How does a nanobody hold on to a surface where hydrophobic side chains lie among charged ones? Covering a nonpolar patch releases water, but covering a charge is costly unless a polar partner replaces that water. This site on a DUF559 domain-containing protein from an unclassified Asticcacaulis presents both kinds of surface across its strands and helices. Every structure and binding outcome here comes from computation, not experiment.

Target sequence: MSLPERLLWARLKHRDKGLPVFKRQYPFAPYVFDFYCAKLKLIIEIDGWSHNVGDQPEKDEFRDAFLLERGFEIMRISAQDILSDPDDIADGIYRYTAERVRQRH

Starting nanobody: EVQLVESGGGLVQPGGSLRLSCVGSGRITYIRSMGWYRQAPGQEPEFLARIKFSGSTDYADSVKGRFTISRDLAKSTVYLQMDYLKPEDTAVYYCNAHYGSGDEEAWGQGTQVTVSS

Predicted starting complex, target first:
Amino acid sequence: MSLPERLLWARLKHRDKGLPVFKRQYPFAPYVFDFYCAKLKLIIEIDGWSHNVGDQPEKDEFRDAFLLERGFEIMRISAQDILSDPDDIADGIYRYTAERVRQRH
Amino acid sequence: EVQLVESGGGLVQPGGSLRLSCVGSGRITYIRSMGWYRQAPGQEPEFLARIKFSGSTDYADSVKGRFTISRDLAKSTVYLQMDYLKPEDTAVYYCNAHYGSGDEEAWGQGTQVTVSS
Repeated sequence: MSLPERLLWARLKHRDKGLPVFKRQYPFAPYVFDFYCAKLKLIIEIDGWSHNVGDQPEKDEFRDAFLLERGFEIMRISAQDILSDPDDIADGIYRYTAERVRQRH
Repeated sequence: EVQLVESGGGLVQPGGSLRLSCVGSGRITYIRSMGWYRQAPGQEPEFLARIKFSGSTDYADSVKGRFTISRDLAKSTVYLQMDYLKPEDTAVYYCNAHYGSGDEEAWGQGTQVTVSS
């Protein structure tokens, strides 16, 4: 796992009562999600590693359309933001998921 | 690409209040921050307030204590509550968002706020 993935996972695996469970490196062939919350069908992907810049936007567009059609939600979070303040990002994720759980009532 | 639409501007008397809203739409995956700026005729644009994904807020000294930024994450909406309005607050108010790994920026078209008796 990359450093941004480790930093975020350390915070997502520790959760308060009522917050949804996240899994890391969740397989959904042919894809593997960085983090996944089944309760909300929420995919969290870490973005911003420049080593794969070639045709990645086109593949992401096709993948995103495929997943959205099947009811998934995709949240792409900057690796730089996680590295800068992983607690801040984790707090945002917790707040977002709490709002989404309330809306499902 | 994020699209932003402001609303809530108008004419108000000195000492009055207004609440601005800004709704984000489009293919929104992660919004790092949202905020408000204003520009009066003949003036440089002025930062007013920002709220980060975490909920942390930041205010310009000129509006601290009078303006309050808030949001609804699930609706991709940010609000600016403006209290104790003065004629000097007359301006076009713009909503702004930062998002994506490349620090992409979106701006609304602006909403006019006029403080006059």

Numbering is sequential along each chain and follows no antibody scheme. The starting nanobody meets the target with CDR1, CDR2, a framework loop and S101 of CDR3. It is the first working design, and each trial changes the binder and is compared with the working design of the moment.

Trial 1 changes T to M at position 29 in CDR1 and F to D at position 53 in CDR2. T29 grazes target I74, M75 and R76, while F53 rests against target M75, I89, G92 and I93. Predicted binding is far weaker, and both changes are dropped. The variant has no reliable pose, but a carboxylate would probably be costly to bury in that nonpolar patch.

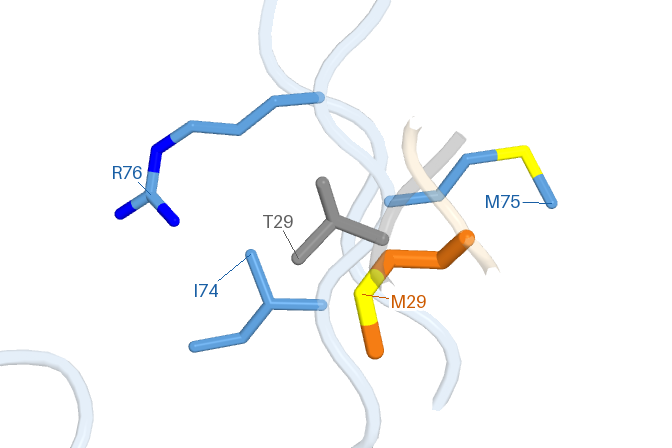
T to M at position 29 is overlaid on the earlier pose, with the old side chain gray, the new one orange and target I74, M75 and R76 blue. Only one of the repeated predictions is pictured each time, with dashes for its possible hydrogen bonds; the text goes by what most predictions agree on, which may be fewer bonds.

Trial 2 makes neighboring CDR2 changes, K to F at position 52 and F to I at position 53. K52 forms a salt bridge with target D88, and F53 covers the hydrophobic patch. The pair gives much weaker predicted binding and is discarded. New contacts are uncertain; the lost charge, the replacement of a flat ring by a branched chain, or both may be responsible.

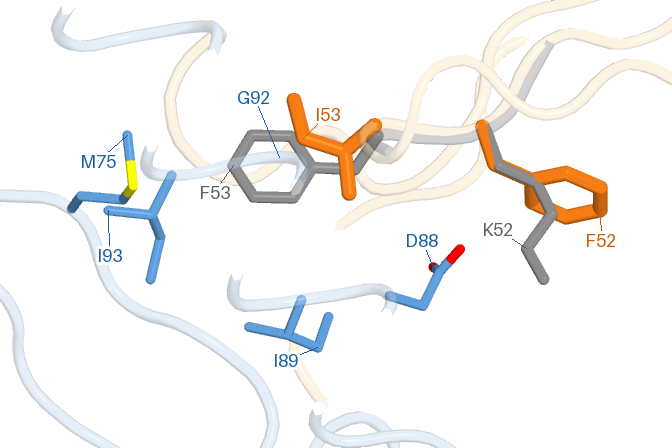
K to F at position 52 and F to I at position 53 are overlaid on the earlier pose near target M75, D88 and I89.

Trial 3 pairs K to P at position 52 with S to A at position 101. The lysine pairs with target D88, and the serine lies against target D47. Predicted binding weakens sharply, so the working design stands. No dependable placement emerges. Proline removes the charge and restricts the backbone, which may distort CDR2, though the alanine could contribute.

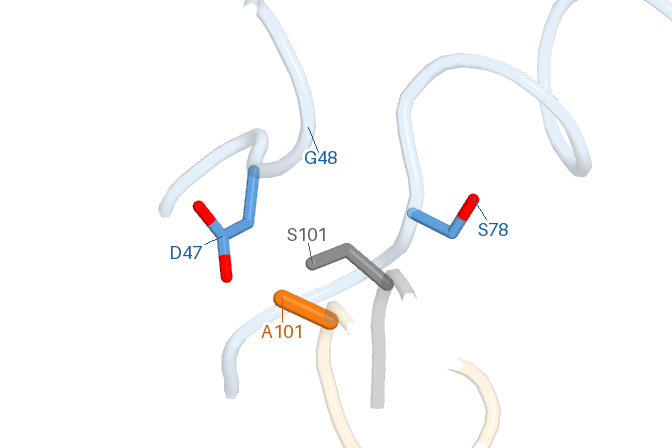
S to A at position 101 appears on the earlier pose beside target D47, G48 and S78.

Trial 4 changes Y to F at position 30 and S to I at position 101. Y30, in CDR1, lies against target R76, I77 and I89 and hydrogen-bonds to D81; S101 touches target D47. Predicted binding is far weaker, and neither is kept. The pose is doubtful, but both changes remove a hydroxyl near a carboxylate, plausibly leaving those charges poorly satisfied.

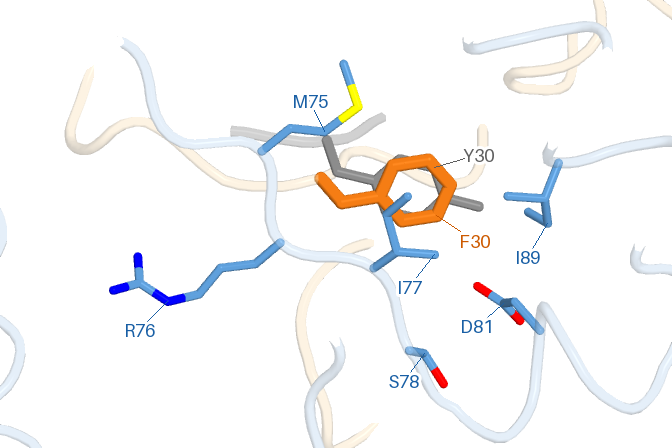
Y to F at position 30 is shown among target R76, I77, D81 and I89.

Trial 5 works within CDR1, with T to I at position 29 and R to E at position 32. T29 skims the target strand, and R32 forms a salt bridge with target D81. The result is much weaker predicted binding, and the pair is set aside. Repulsion between the new glutamate and target D81 is a reasonable inference, although no trustworthy structure shows it.

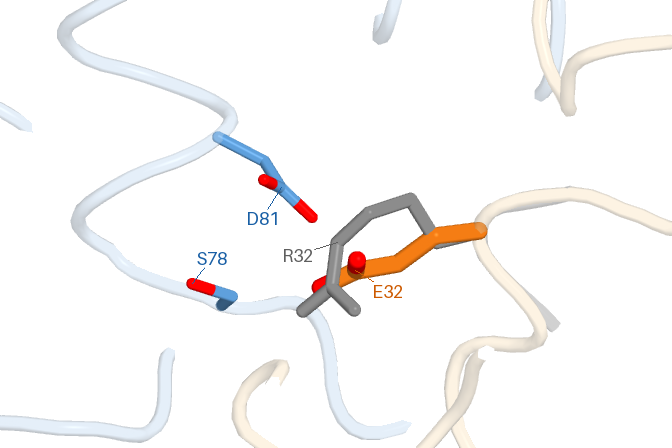
R to E at position 32 is placed on the earlier pose near target S78 and D81.

Trial 6 changes Y to K at position 30 and F to K at position 53. Both rings touch target I89 and its neighbors. Predicted binding becomes far weaker, so the rings stay. The variant cannot be placed with confidence. Lysine probably replaces a broad aromatic face poorly, and its charge resists burial.

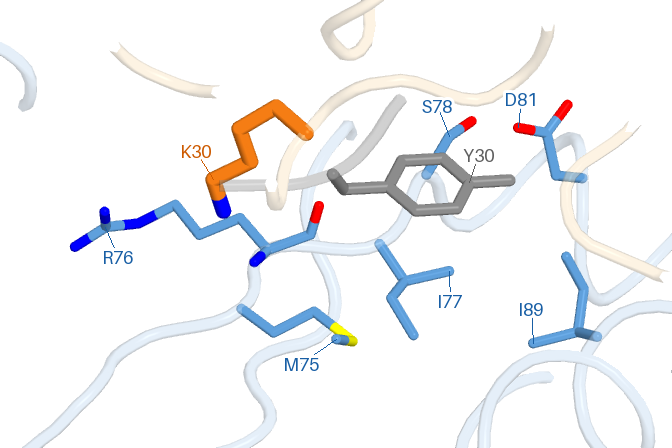
Y to K at position 30 is overlaid on the earlier pose among target R76, I77, D81 and I89.

Trial 7 combines T to V at position 29 with R to K at position 32. The threonine lightly touches target I74, M75 and R76, and the arginine pairs with target D81. Predicted binding is about the same, and the working design is retained. V29 packs against target E73, M75 and Y96, K32 preserves the salt bridge, and binder S101 gains contact with target R76. Lysine seems an adequate stand-in for arginine, while the added packing brings no evident benefit.

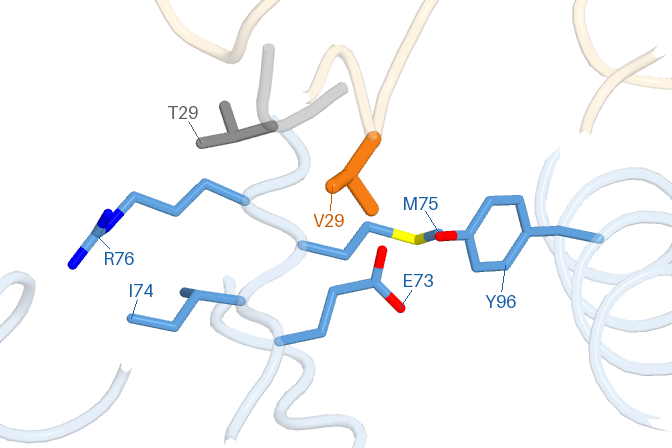
T to V at position 29 is shown with target E73, I74, M75, R76 and Y96.

Trial 8 introduces T to L at position 29 and F to L at position 53. T29 only brushes target M75, whereas F53 sits against it and the adjacent helix. Much weaker predicted binding follows, and both are dropped. With no settled pose, one possibility is that leucine, though hydrophobic, cannot fill the space the ring occupies.

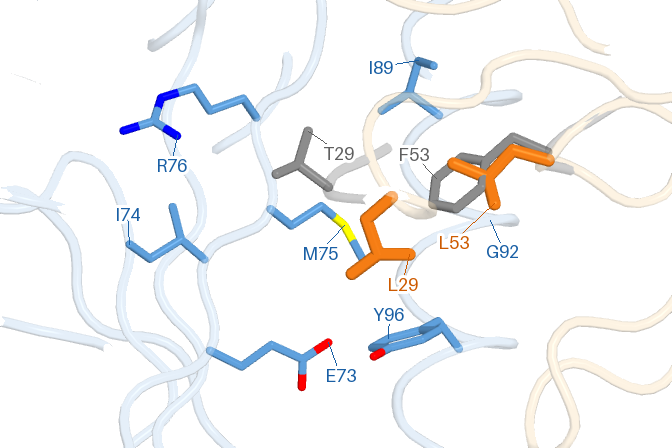
T to L at position 29 and F to L at position 53 appear on the earlier pose with target M75, I89, G92 and Y96.

Trial 9 changes F to R at position 53 and S to F at position 56, both in CDR2. F53 covers the nonpolar patch, and S56 just reaches target D88. Predicted binding is far weaker, and neither goes forward. The geometry is unresolved, but a charge facing hydrophobic residues and a phenyl ring facing an acid both look mismatched.

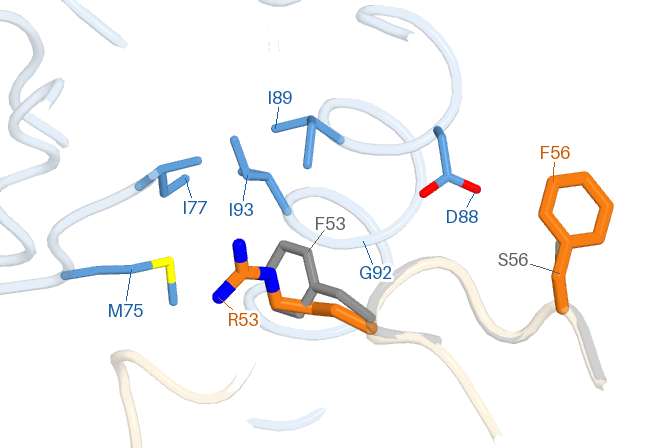
F to R at position 53 and S to F at position 56 are overlaid on the earlier pose near target M75, D88, I89 and I93.

Trial 10 takes R to Y at position 32 and S to A at position 54. R32 pairs with target D81. S54, in CDR2, hydrogen-bonds to target D88 and has a backbone hydrogen bond with target R95. Predicted binding weakens greatly, leaving the working design as it is. The new pose is unreliable; losing the salt bridge may matter, as may a poor fit of alanine against the helix.

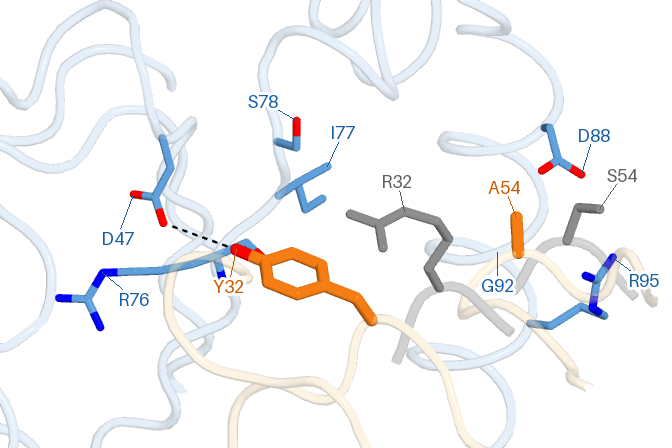
R to Y at position 32 and S to A at position 54 are shown with target S78, D88, G92 and R95.

Trial 11 changes R to G at position 32 and S to H at position 54, the same partners of target D81 and D88. This pair also makes predicted binding far weaker and is dropped. Contacts cannot be assigned securely. Glycine offers the acid no countercharge, and histidine may be too bulky so near the helix.

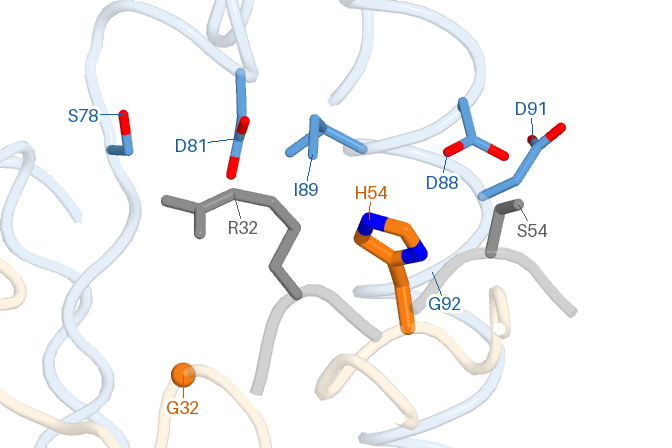
R to G at position 32 and S to H at position 54 are shown near target D81, D88, D91 and G92.

Trial 12 joins T to D at position 29 with S to N at position 54. T29 grazes the target strand, and S54 sits against target D88. Predicted binding is much weaker, so neither is adopted. Although the placement is uncertain, aspartate might be repelled by target E73, and asparagine might crowd the helix.

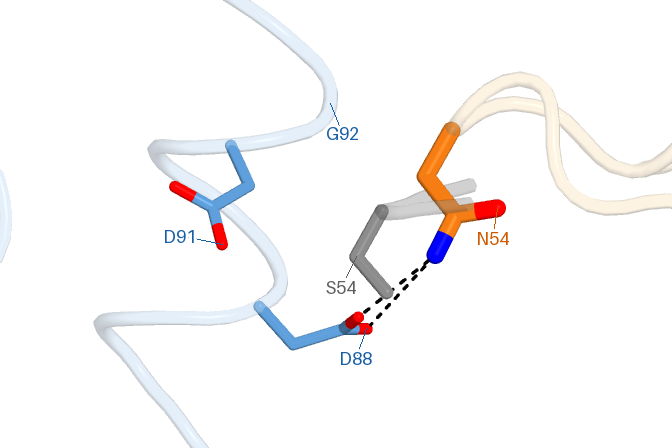
S to N at position 54 is shown beside target D88, D91 and G92.

Trial 13 changes T to V at position 29, at the edge of the target strand, and F to L at position 53, over the hydrophobic patch. Far weaker predicted binding results, and the working design holds. No convincing pose is found. Because V29 is tolerated in trial 7, albeit with a different companion change, suspicion falls mainly on the leucine.

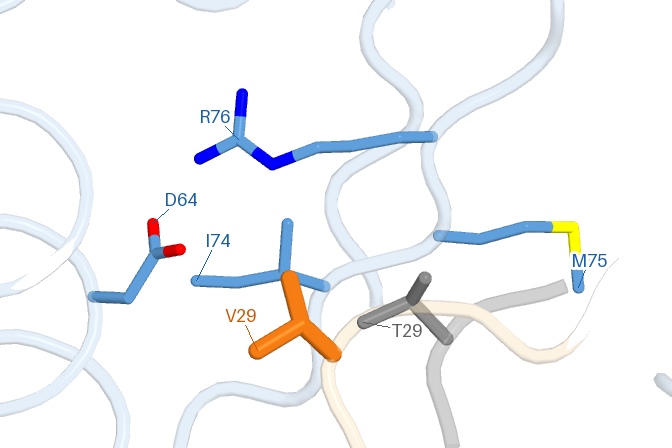
T to V at position 29 is shown with target D64, I74, M75 and R76.

Trial 14 makes T to H at position 29 and Y to F at position 30. T29 has only glancing contacts, while Y30 packs along the target strand and hydrogen-bonds to D81. Predicted binding is again far weaker, and both are discarded. The structure is uncertain. F30 is shared with trial 4, suggesting that the tyrosine hydroxyl matters, though neither trial isolates it.

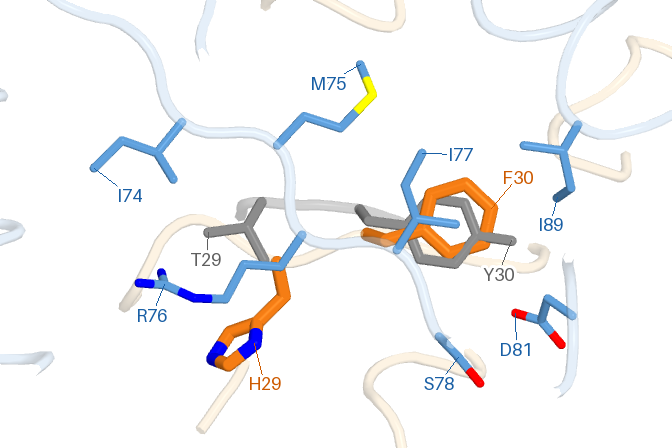
T to H at position 29 and Y to F at position 30 are shown among target M75, R76, D81 and I89.

Trial 15 changes S to T at position 54 and S to N at position 101. These serines touch target D88 and D47, respectively. The variant has much weaker predicted binding and is not kept. Its contacts are unclear. Threonine retains a hydroxyl, so its extra methyl group may be the difficulty, but this trial alone cannot separate the changes.

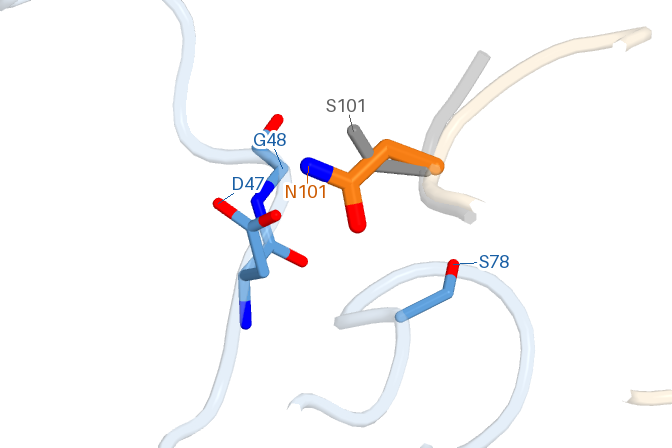
S to N at position 101 is laid onto the earlier pose beside target D47, G48 and S78.

Trial 16 pairs I to V at position 28 with S to R at position 56. I28, in CDR1, has no persistent target contact, and S56 scarcely reaches target D88. Predicted binding is stronger, and both changes enter the working design. R56 forms salt bridges with target D85 and D88. Its long, positive side chain probably spans a gap that serine cannot, although an indirect effect of V28 remains possible.

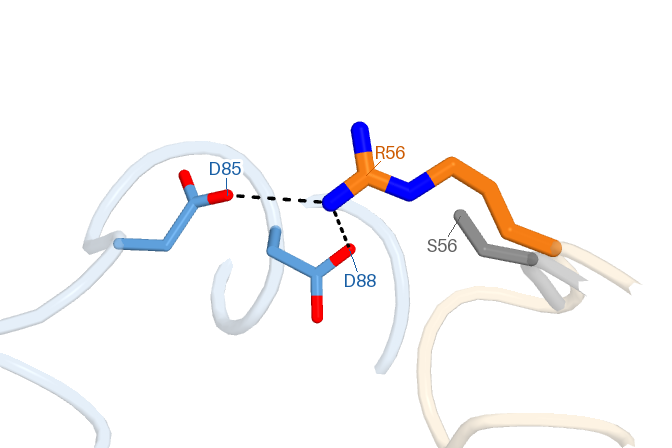
S to R at position 56 is shown with target D85 and D88.

Trial 17 changes R to S at position 56 and S to N at position 101. R56 pairs with target D85 and D88, while S101 now only brushes target D47, G48, S78 and Q80. Predicted binding is essentially unchanged, so R56 and S101 stay. The restored serine loses the salt bridges, while N101 hydrogen-bonds to target D47 and S78, perhaps offsetting that loss. This tolerance of asparagine also points toward T54 as the likelier problem in trial 15.

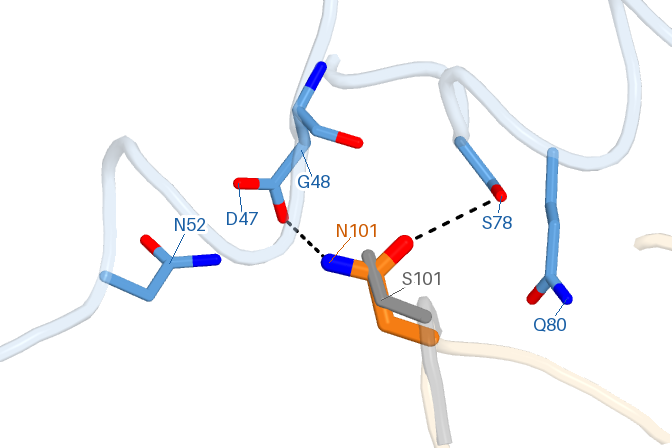
S to N at position 101 is shown among target D47, G48, N52, S78 and Q80.

Trial 18 introduces T to V at position 29 and F to V at position 53. In the working design, T29 hydrogen-bonds to the backbone of target I74, and F53 still covers the nonpolar patch. Predicted binding turns far weaker, and both are dropped. There is no dependable pose, but valine is probably too short to replace the ring, and at position 29 it lacks threonine's hydroxyl.

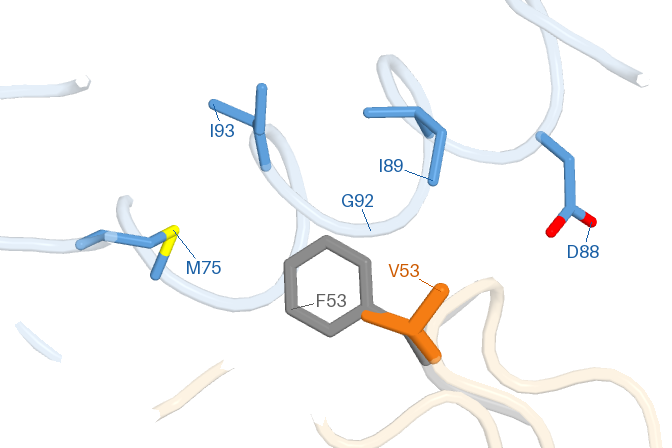
F to V at position 53 appears on the earlier pose near target M75, I89, G92 and I93.

Trial 19 changes R to K at position 32 and S to G at position 54. R32 pairs with target D81, and S54 touches and hydrogen-bonds to target D88. Stronger predicted binding results, and both changes are carried forward. K32 keeps the salt bridge, and G54 hydrogen-bonds to target D88, backbone to backbone. Binder A74 gains packing against target E99, as does binder S101 against target S78, while binder K52 loses its salt bridge to target D88. Glycine may let the loop settle closer to the helix. The level result with K32 in trial 7 supports that reading without proving it.

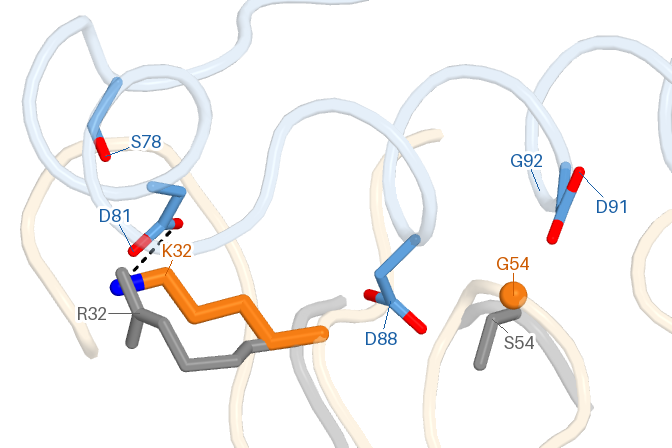
R to K at position 32 and S to G at position 54 are shown with target S78, D81, D88, D91 and G92.

The best design overall carries V28, K32, G54 and R56. Its predicted binding is far stronger than that of the starting nanobody, and its interface is modelled with confidence.

Final sequence: EVQLVESGGGLVQPGGSLRLSCVGSGRVTYIKSMGWYRQAPGQEPEFLARIKFGGRTDYADSVKGRFTISRDLAKSTVYLQMDYLKPEDTAVYYCNAHYGSGDEEAWGQGTQVTVSS

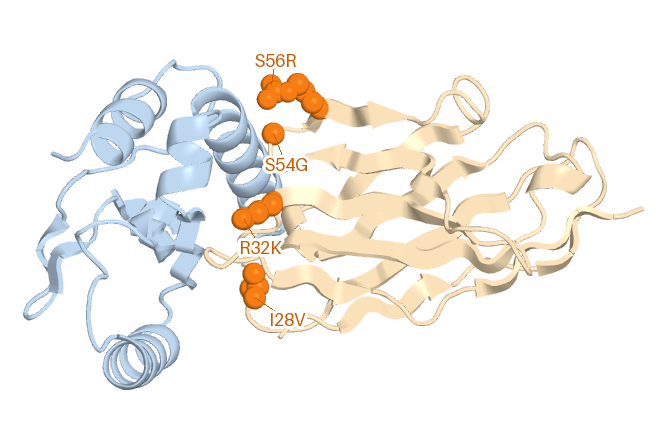
The whole final complex is shown with the target pale blue, the binder pale orange and the side chains that differ from the start as orange spheres.

The predictions favor a binder with an aromatic center. F53 covers target M75, I89, G92 and I93, while Y30 lies against target R76, I77 and I89 and offers its hydroxyl to D81. Every variant that replaces either has far weaker predicted binding, even with leucine at position 53 or phenylalanine at position 30, though each also carries a second change.

Around that center, they favor positive side chains facing the target's acids: lysine or arginine at position 32 for D81, lysine at position 52 for D85 or D88, and arginine at position 56 for both. Binder position 54 appears to suit glycine or serine, with glycine in the best design. Positions 29 and 101 allow some latitude, tolerating valine and asparagine respectively in certain combinations. Framework L73 and A74 extend the interface along the target helix around Y96 and E99, but remain untested.

The changes to avoid, on these predictions, are charged or aliphatic replacements for the rings, loss of the positive charge at position 32 or 52, and alanine or anything larger than serine at position 54.